Designing a minibinder against a MEKHLA domain-containing protein

The target is a MEKHLA domain-containing protein from Pseudomonadota, and the sequence used may represent only one of its domains.

Target sequence: MADPVPAQYFEEETAARIALIADSFERLLRRPLVPHGEDMVTALWEAPCAIVAHGIEADPVFFFGNRVALAAFECDAAGFTTMPSRLSAEEMLRDERQSLLDRVTRDDFINDYGGMRVSATGRRFRIDDAVVWNLIDAQGARHGQAATFTV

The binder is a helical miniprotein of 67 residues, starting as: GPLTLEEAKERPEYGPFAELVENFAPFVLKNLDPEKRERFVENALELLPPEDRPRAERLVREVVAEH

The predicted pose of the binder on its target:
Amino acid sequence: MADPVPAQYFEEETAARIALIADSFERLLRRPLVPHGEDMVTALWEAPCAIVAHGIEADPVFFFGNRVALAAFECDAAGFTTMPSRLSAEEMLRDERQSLLDRVTRDDFINDYGGMRVSATGRRFRIDDAVVWNLIDAQGARHGQAATFTV
Amino acid sequence: GPLTLEEAKERPEYGPFAELVENFAPFVLKNLDPEKRERFVENALELLPPEDRPRAERLVREVVAEH
């Protein structure tokens, strides 16, 4: 049975934040993250790679994780979107992860990133081919960061 | 005797285990169904050497029960 798009992602303010994931990727990386011409929330949800995003608060919390990401993290959307993004990395690598995120804040994106992550059950798993980018609107304001990766 | 959280936090070799049960668990356990809660127990104990796992099991199960 296919997992439907979580209803929370269609709330107006949330859906706008989610659309910025794809829009920012295309502007920064000069290629589409997902095929054009589809409902953007659904397209990101169904993408064959993991896609996650968090906000800009001091201890950023995820606001989006697609089907692939939620399966890897062993979460539902409600649980995943209450989780601080810092907790998804293995503790020994958290300072290194923060350093990489600081570079993305400075440089707008990085690619070829990888490492170990921790699921909701404590299972360790590897991510590869990660691209991390800033979520930047048409006026240049920052709204968070997103990543796409292989599991 | 049974492993306590204080003991786990004092021993560097138990660091990953202590971090999982103290700092990670409160954010994730409430959203886990019973099967995933058992998997949490198994994964937490696997962070310890096999010889230490029996003495740690009560601590982990108490953490799961609290949430």
């Amino acid at each position: 049975m296919a997992d439907p798009v979580p209803a929370q992602y269609f709330e107006e303010e949330t859906a706008a934040r989610i659309a910025l994931i794809a829009d920012s990727f295309e502007r920064l990386l000069r290629r589409p993250l997902v095929p054009h011409g589809e409902d953007m929330v659904t397209a990101l949800w169904e993408a064959p790679c993991a896609i996650v995003a968090h906000g800009i608060e001091a201890d950023p919390v995820f606001f989006f994780g697609n089907r692939v990401a939620l399966a890897a993290f062993e979460c539902d959307a409600a649980g995943f979107t209450t989780m601080p993004s810092r907790l998804s990395a293995e503790e020994m690598l958290r300072d290194e992860r923060q350093s990489l995120l600081d570079r993305v804040t400075r440089d707008d994106f990085i690619n070829d990133y990888g490492g170990m992550r921790v699921s909701a059950t404590g299972r360790r798993f590897r991510i590869d081919d990660a691209v991390v980018w800033n979520l930047i609107d048409a006026q240049g304001a920052r709204h968070g960061q997103a990543a796409t990766f292989t599991v | 005797g049974p492993l306590t959280l204080e003991e786990a936090k004092e021993r560097p070799e138990y660091g990953p285990f202590a971090e999982l049960v103290e700092n990670f668990a409160p954010f994730v356990l409430k959203n886990l169904d019973p099967e995933k809660r058992e998997r949490f127990v198994e994964n937490a104990l696997e962070l310890l050497p096999p010889e230490d796992r029996p003495r740690a099991e009560r601590l982990v199960r108490e953490v799961v029960a609290e949430h």

The site comprises the target's V118–R124 segment, where two strands turn through A120 and T121, an adjoining surface from G79 to L87, and the acidic loop residues E74, E90 and E91. The binder meets it with helices 2 and 3 and the loop between them. All structures and outcomes here are computed, and none has been confirmed by experiment. Each step modifies the current lead, the best design so far. Swaps always name binder residues, and their contact partners belong to the target.

1. F27→E + L32→I + R39→T. Binder F27 rests against target P84 and L87, L32 covers A120 and T121, and R39 lies along T121 while forming a salt bridge with E74. The combination is predicted to be strongly deleterious, and no reliable complex emerges. Placing a charge on a nonpolar patch and removing the salt bridge are both plausible causes.

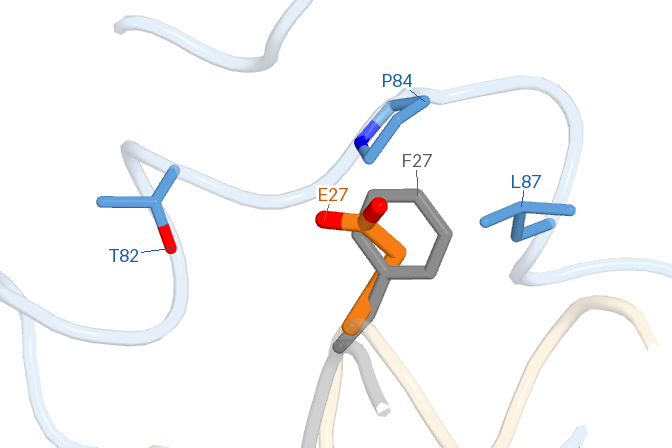
F27→E near target T82, P84 and L87, with the old side chain in gray, the new one in orange and target residues in blue. In every panel, a dashed line is a polar contact in that particular model; a bond that most other predictions lack is treated as absent in the text.

2. P16→E. This helix 2 proline makes no consistent contact with the target. The swap is predicted to be neutral and is not retained. The glutamate forms a salt bridge with R124 but also approaches E90, so attraction and repulsion may cancel.

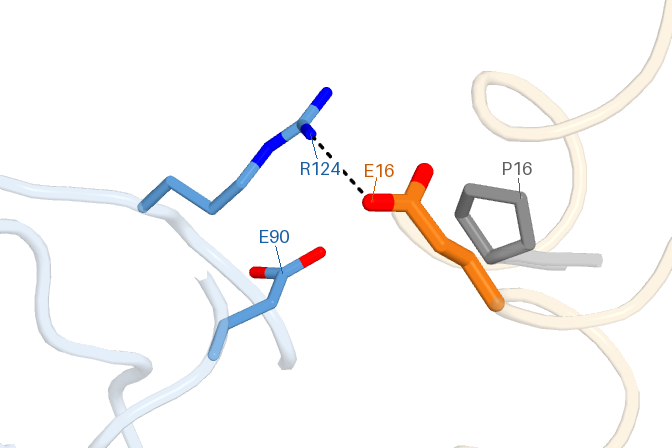
P16→E with target E90 and R124.

3. F24→L + F27→D + R39→Q. F24 sits against L87 and V118–A120, F27 against P84 and L87, and R39 pairs with E74. The modelled interface deteriorates sharply, leaving the binder's position uncertain. As in step 1, an acid at 27 accompanies loss of the arginine, so their effects cannot be separated.

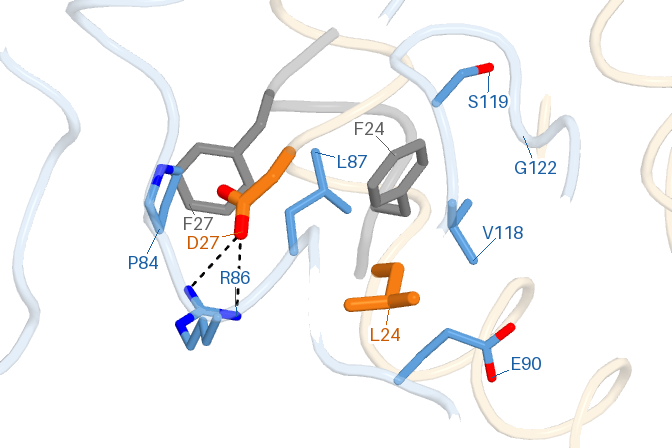
F24→L + F27→D, with target residues including P84, L87, V118 and S119.

4. G15→R + V21→M + F24→K. Of these helix 2 residues, only F24 engages the target, at L87 and V118–A120. The result is computed to be unfavorable. R15 gains a salt bridge with E91, M21 finds no partner, and K24 hydrogen-bonds to the backbone of L87, V118 and S119. These polar gains may not repay the lost ring packing and the cost of partly burying a charge.

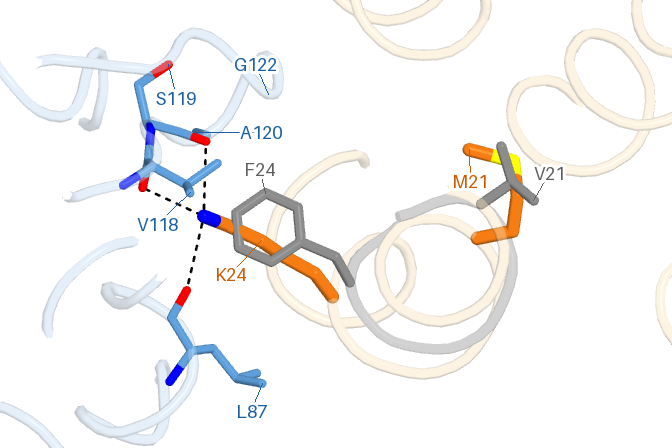
F24→K + V21→M with target L87, V118, S119, A120 and G122.

5. V28→F. The valine, in helix 2, touches A120. Enlarging it is predicted to weaken binding, although the ring reaches C75 and M83 as well as A120. The added bulk may crowd the neighboring side chains, but the contacts alone do not explain the loss.

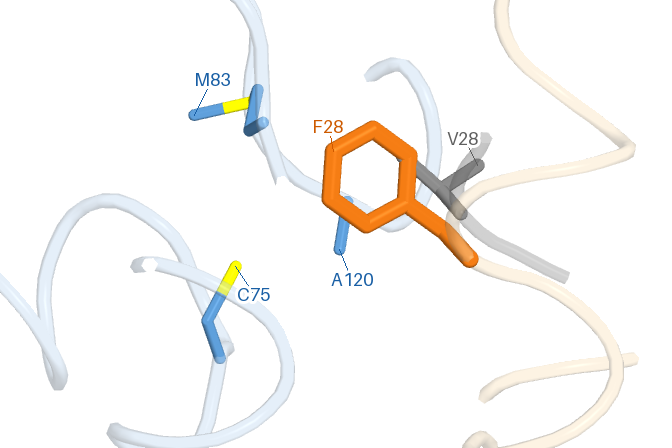
V28→F with target C75, M83 and A120.

6. E19→L + L20→I + F40→Y. E19 lies near the like-charged E91, L20 rests on G122, and F40, in helix 3, abuts T121. These swaps are computed to be highly unfavorable, with no dependable binding geometry. Any relief of repulsion is apparently outweighed, perhaps because a branched isoleucine or an added hydroxyl fits poorly against the turn.

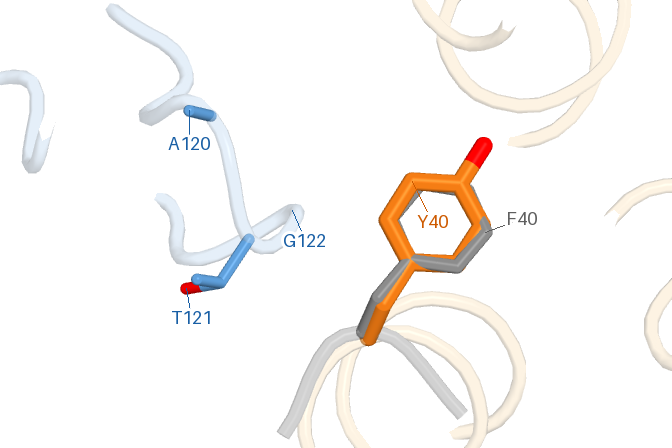
F40→Y with target A120, T121 and G122.

7. G15→D + L20→M + F40→Y. G15 has no regular partner, while L20 and F40 contact G122 and T121, respectively. A large weakening of binding is predicted, and the model cannot place the binder with confidence. The tyrosine shared with step 6 is a suspect, though the aspartate could also be repelled by E91.

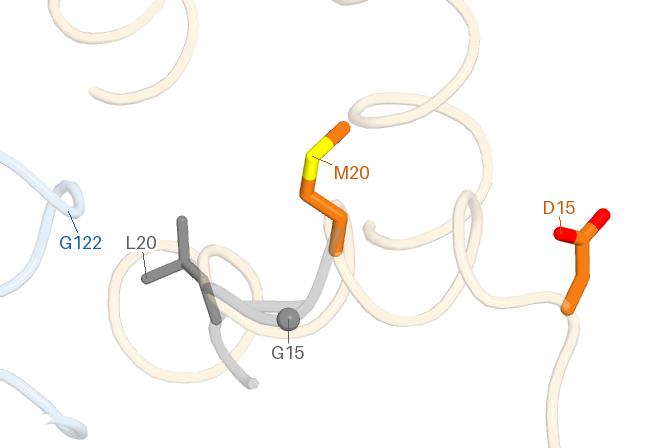
L20→M + G15→D, superposed on the lead's pose, with target G122.

8. G15→F + E19→S + R39→H. G15 is free of the target, E19 is close to E91, and R39 contacts E74 and T121. The modelled interface deteriorates severely and has no well-defined arrangement. Histidine is shorter than arginine and usually uncharged, so loss of the E74 salt bridge is a possible cause.

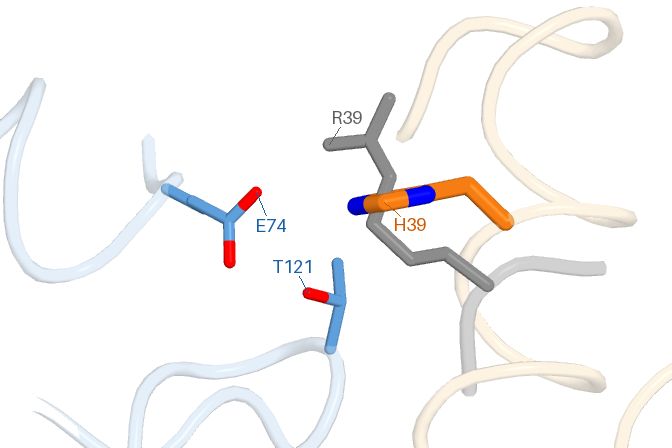
R39→H with target E74 and T121.

9. E19→D + K36→Y + N43→S. E19 neighbors E91, and K36 lies against T121. N43, in helix 3, hydrogen-bonds to the side chain and backbone of T121 and touches G122 and R123. The set is predicted to be very deleterious, yielding no trustworthy pose. Serine may be too short to reproduce the asparagine's bonds, although the other swaps could contribute.

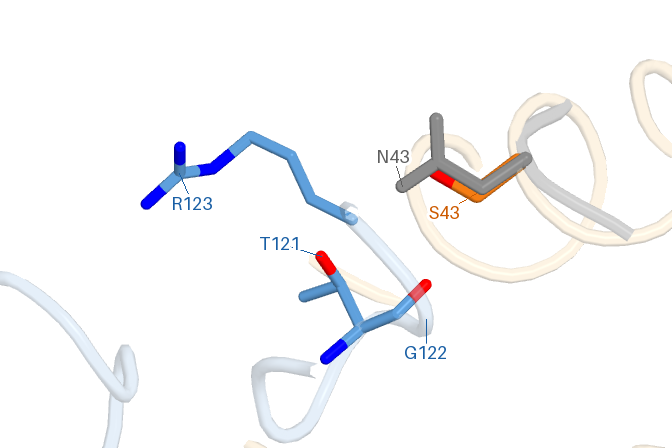
N43→S, superposed on the lead's pose, with target T121, G122 and R123.

10. E10→S + P16→E + F24→H. E10, in helix 1, and P16 lack steady partners, whereas F24 contacts L87 and V118–A120. The modelled interface improves, and this variant becomes the current lead. S10 makes no contact, E16 again sits by R124 and E90, and H24 packs against L87 and V118 while hydrogen-bonding to the L87 backbone. Since P16→E alone is neutral, histidine is a likely contributor, offering both a ring and a polar group, but its effect is not isolated.

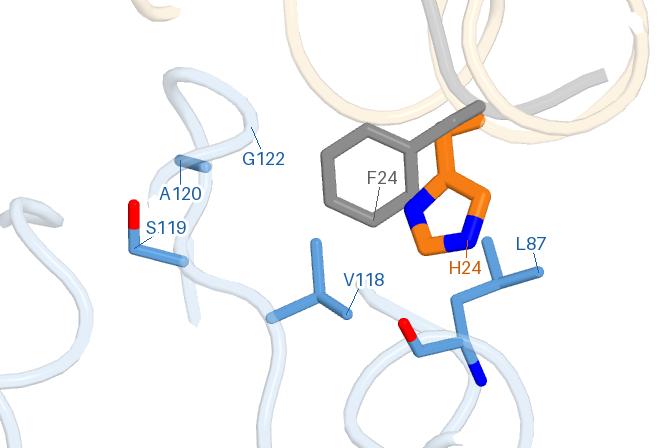
F24→H with target L87, V118, S119, A120 and G122.

11. N23→P + L32→R + N43→F. N23 grazes L87, L32 covers A120 and T121, and N43 hydrogen-bonds to T121. The outcome is computed to be strongly unfavorable, without a credible docked structure. Each swap offers an explanation: proline can distort helix 2, arginine brings charge to a packing position, and phenylalanine cannot make the asparagine's hydrogen bonds.

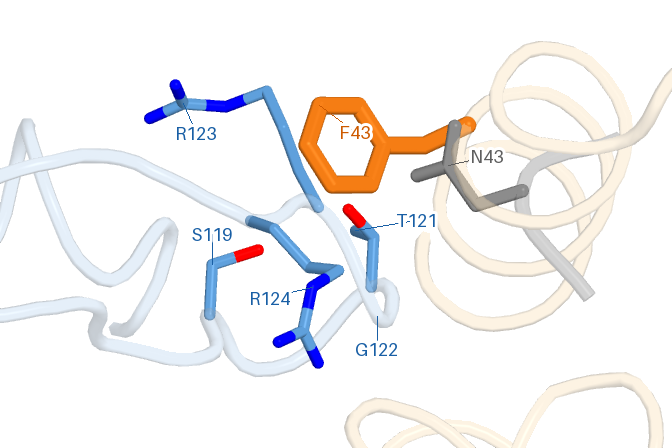
N43→F, superposed on the lead's pose, with target S119 and T121–R124.

12. L32→Y + K36→R + R39→Y. All three original side chains surround T121, with L32 also touching A120 and R39 pairing with E74. Predicted binding weakens drastically, and the pose becomes indeterminate. Bulky rings may crowd the turn, and arginine at 36 apparently does not compensate for its removal at 39.

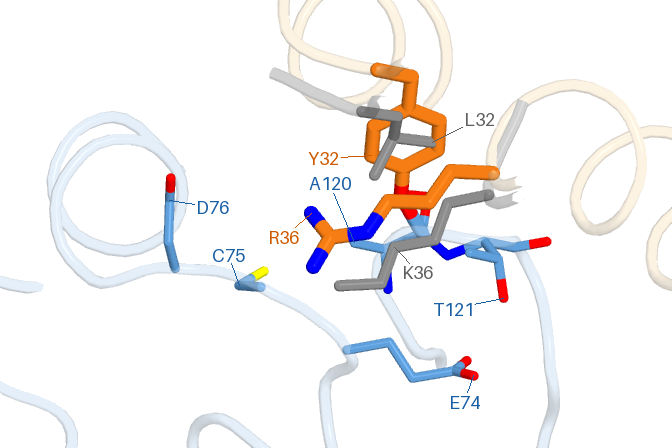
L32→Y + K36→R with target E74, C75, D76, A120 and T121.

13. L20→V. The leucine lies over G122. This single swap is predicted to be deleterious. Valine no longer contacts the target consistently, and binder H24 loses its packing against V118. Because glycine has no side chain to meet it, the binder residue probably needs leucine's reach.

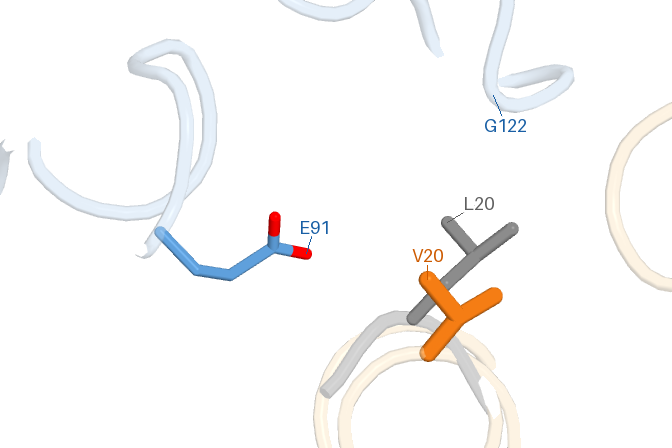
L20→V with target E91 and G122.

14. V63→T. This valine lies in helix 4, away from the interface. The swap is predicted to be beneficial and is carried into the current lead. T63 also makes no target contact, yet the interface shifts. Binder H24 gains A120, F27 exchanges P84 for C75, V28 leaves A120, and E19 approaches E91. The effect is presumably indirect, and its mechanism is unclear.

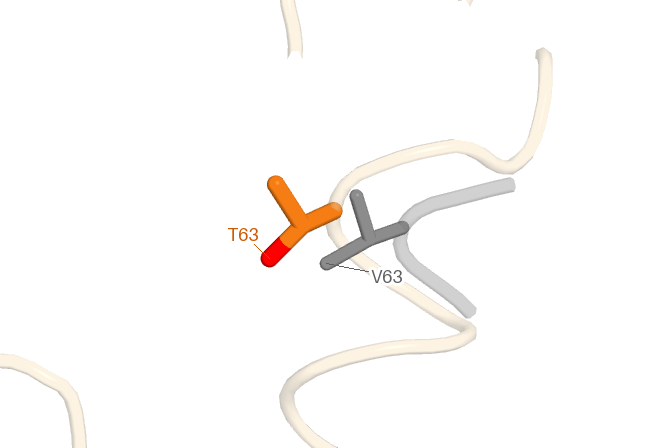
V63→T, with no target residue near enough to be drawn.

15. R37→K. Although in helix 3, R37 has no steady target partner. The modelled interface deteriorates despite the conserved charge. K37 likewise makes no contact, but binder F27 withdraws from C75, G79 and T82 and returns to P84, while V28 regains A120. This partly reverses step 14, suggesting that the seating of F27 matters.

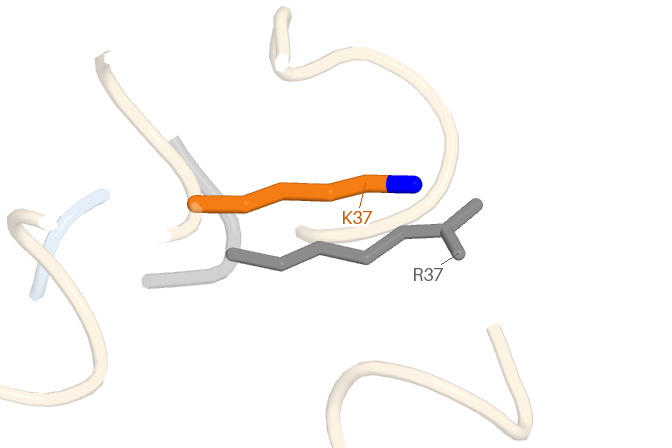
R37→K, with no target residue within drawing range.

16. G15→R + L29→H + D33→G. G15 and L29 belong to helix 2 and D33 to the following loop, and none consistently touches the target. Together the swaps are computed to be favorable, and all pass into the current lead. The new residues form no steady contacts, not even the E91 salt bridge of step 4. Changes in helix stability or loop geometry might be responsible, but the contacts give no explanation.

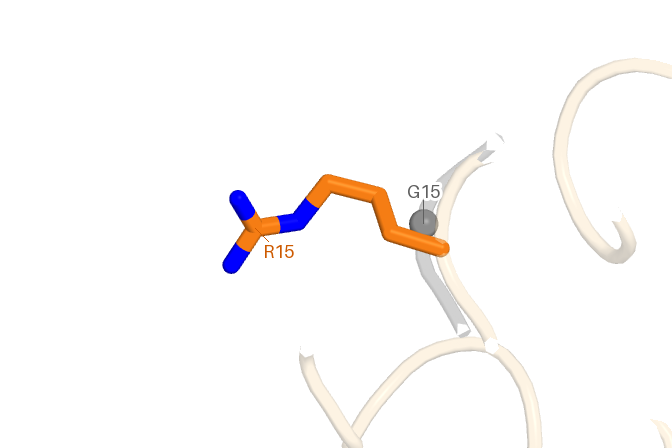
G15→R, with no target residue close enough to appear.

17. L20→M + N23→A + H24→R. L20 rests on G122, N23 brushes R86 and L87, and H24 now packs against L87 and A120 with a hydrogen bond to the S119 backbone. The combination is predicted to weaken binding. M20 keeps G122, A23 only skims L87, and R24 contacts L87 and V118, bonding to the L87 backbone, while binder F27 loses L87. As in step 4, a long cation at 24 may fit less well than a compact ring.

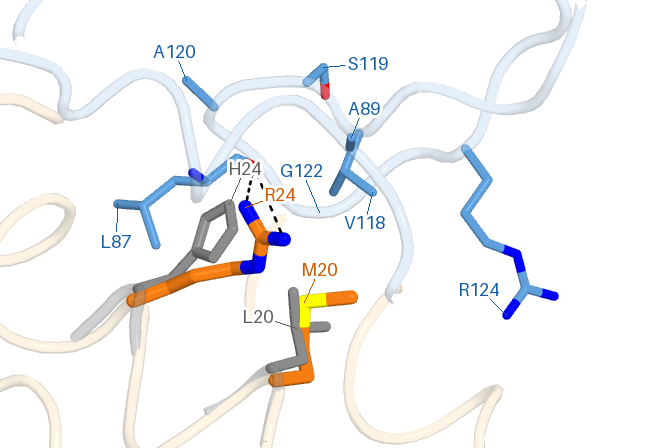
H24→R + L20→M, with target residues including L87, V118, S119, A120 and G122.

18. L32→H. The loop leucine covers A120 and T121. Its replacement is computed to be unfavorable. H32 keeps both partners and adds a hydrogen bond to the A120 backbone, while binder H24 gains one to the L87 backbone and N31 loses contact with G79. The new bonds may not offset the cost of shielding a polar ring from water.

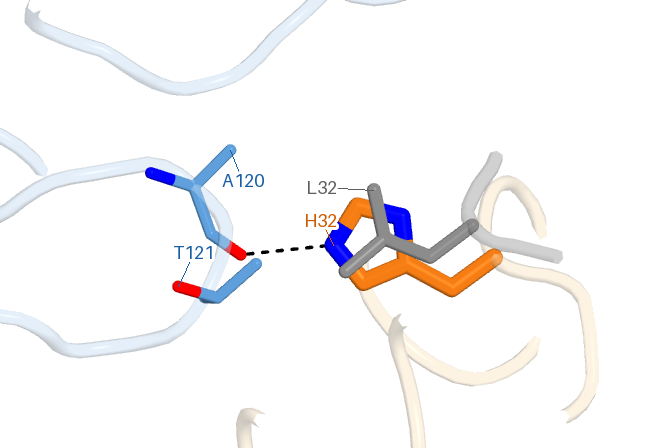
L32→H with target A120 and T121.

The best design is that of step 16, carrying E10→S + G15→R + P16→E + F24→H + L29→H + D33→G + V63→T. Its modelled interface is confidently placed and much improved over the start.

Final sequence: GPLTLEEAKSRPEYREFAELVENHAPFVHKNLGPEKRERFVENALELLPPEDRPRAERLVRETVAEH

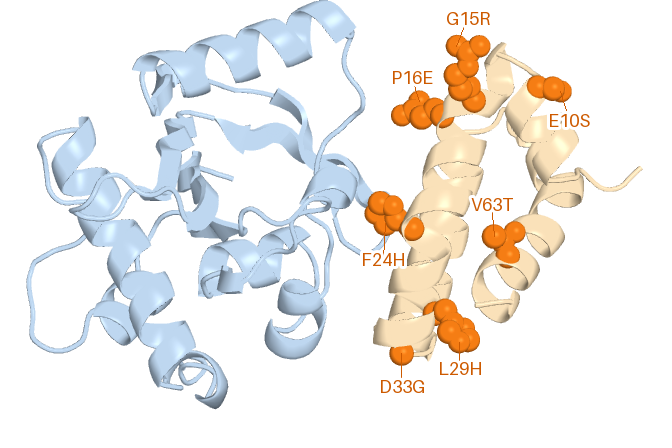
The final complex, with the target in pale blue, the binder in pale orange and side chains that differ from the start as orange spheres.

The predictions favor a binder that encloses the target's A120–G122 turn. Leucine suits binder positions 20 and 32, where valine and histidine, respectively, each do worse. F40 and K36 flank T121, N43 hydrogen-bonds to it, and R39 pairs with E74, whose backbone also bonds to K36. Every variant altering these helix 3 residues fares much worse, although always alongside other swaps.

On helix 2, the predictions favor histidine at 24, combining packing on L87 and A120 with a hydrogen bond to the S119 backbone. F27 supplies an aromatic ring across C75, G79, T82, M83, L87 and A120, and N31 hydrogen-bonds to T82. A glutamate at 16 pairs with R124 but is neutral by itself. The modelled results argue against long cations at 24, acids at 27 and aromatic bulk at 28. Extra contacts do not guarantee a better prediction, and even conservative swaps outside the interface, as at 37 and 63, can shift it in either direction.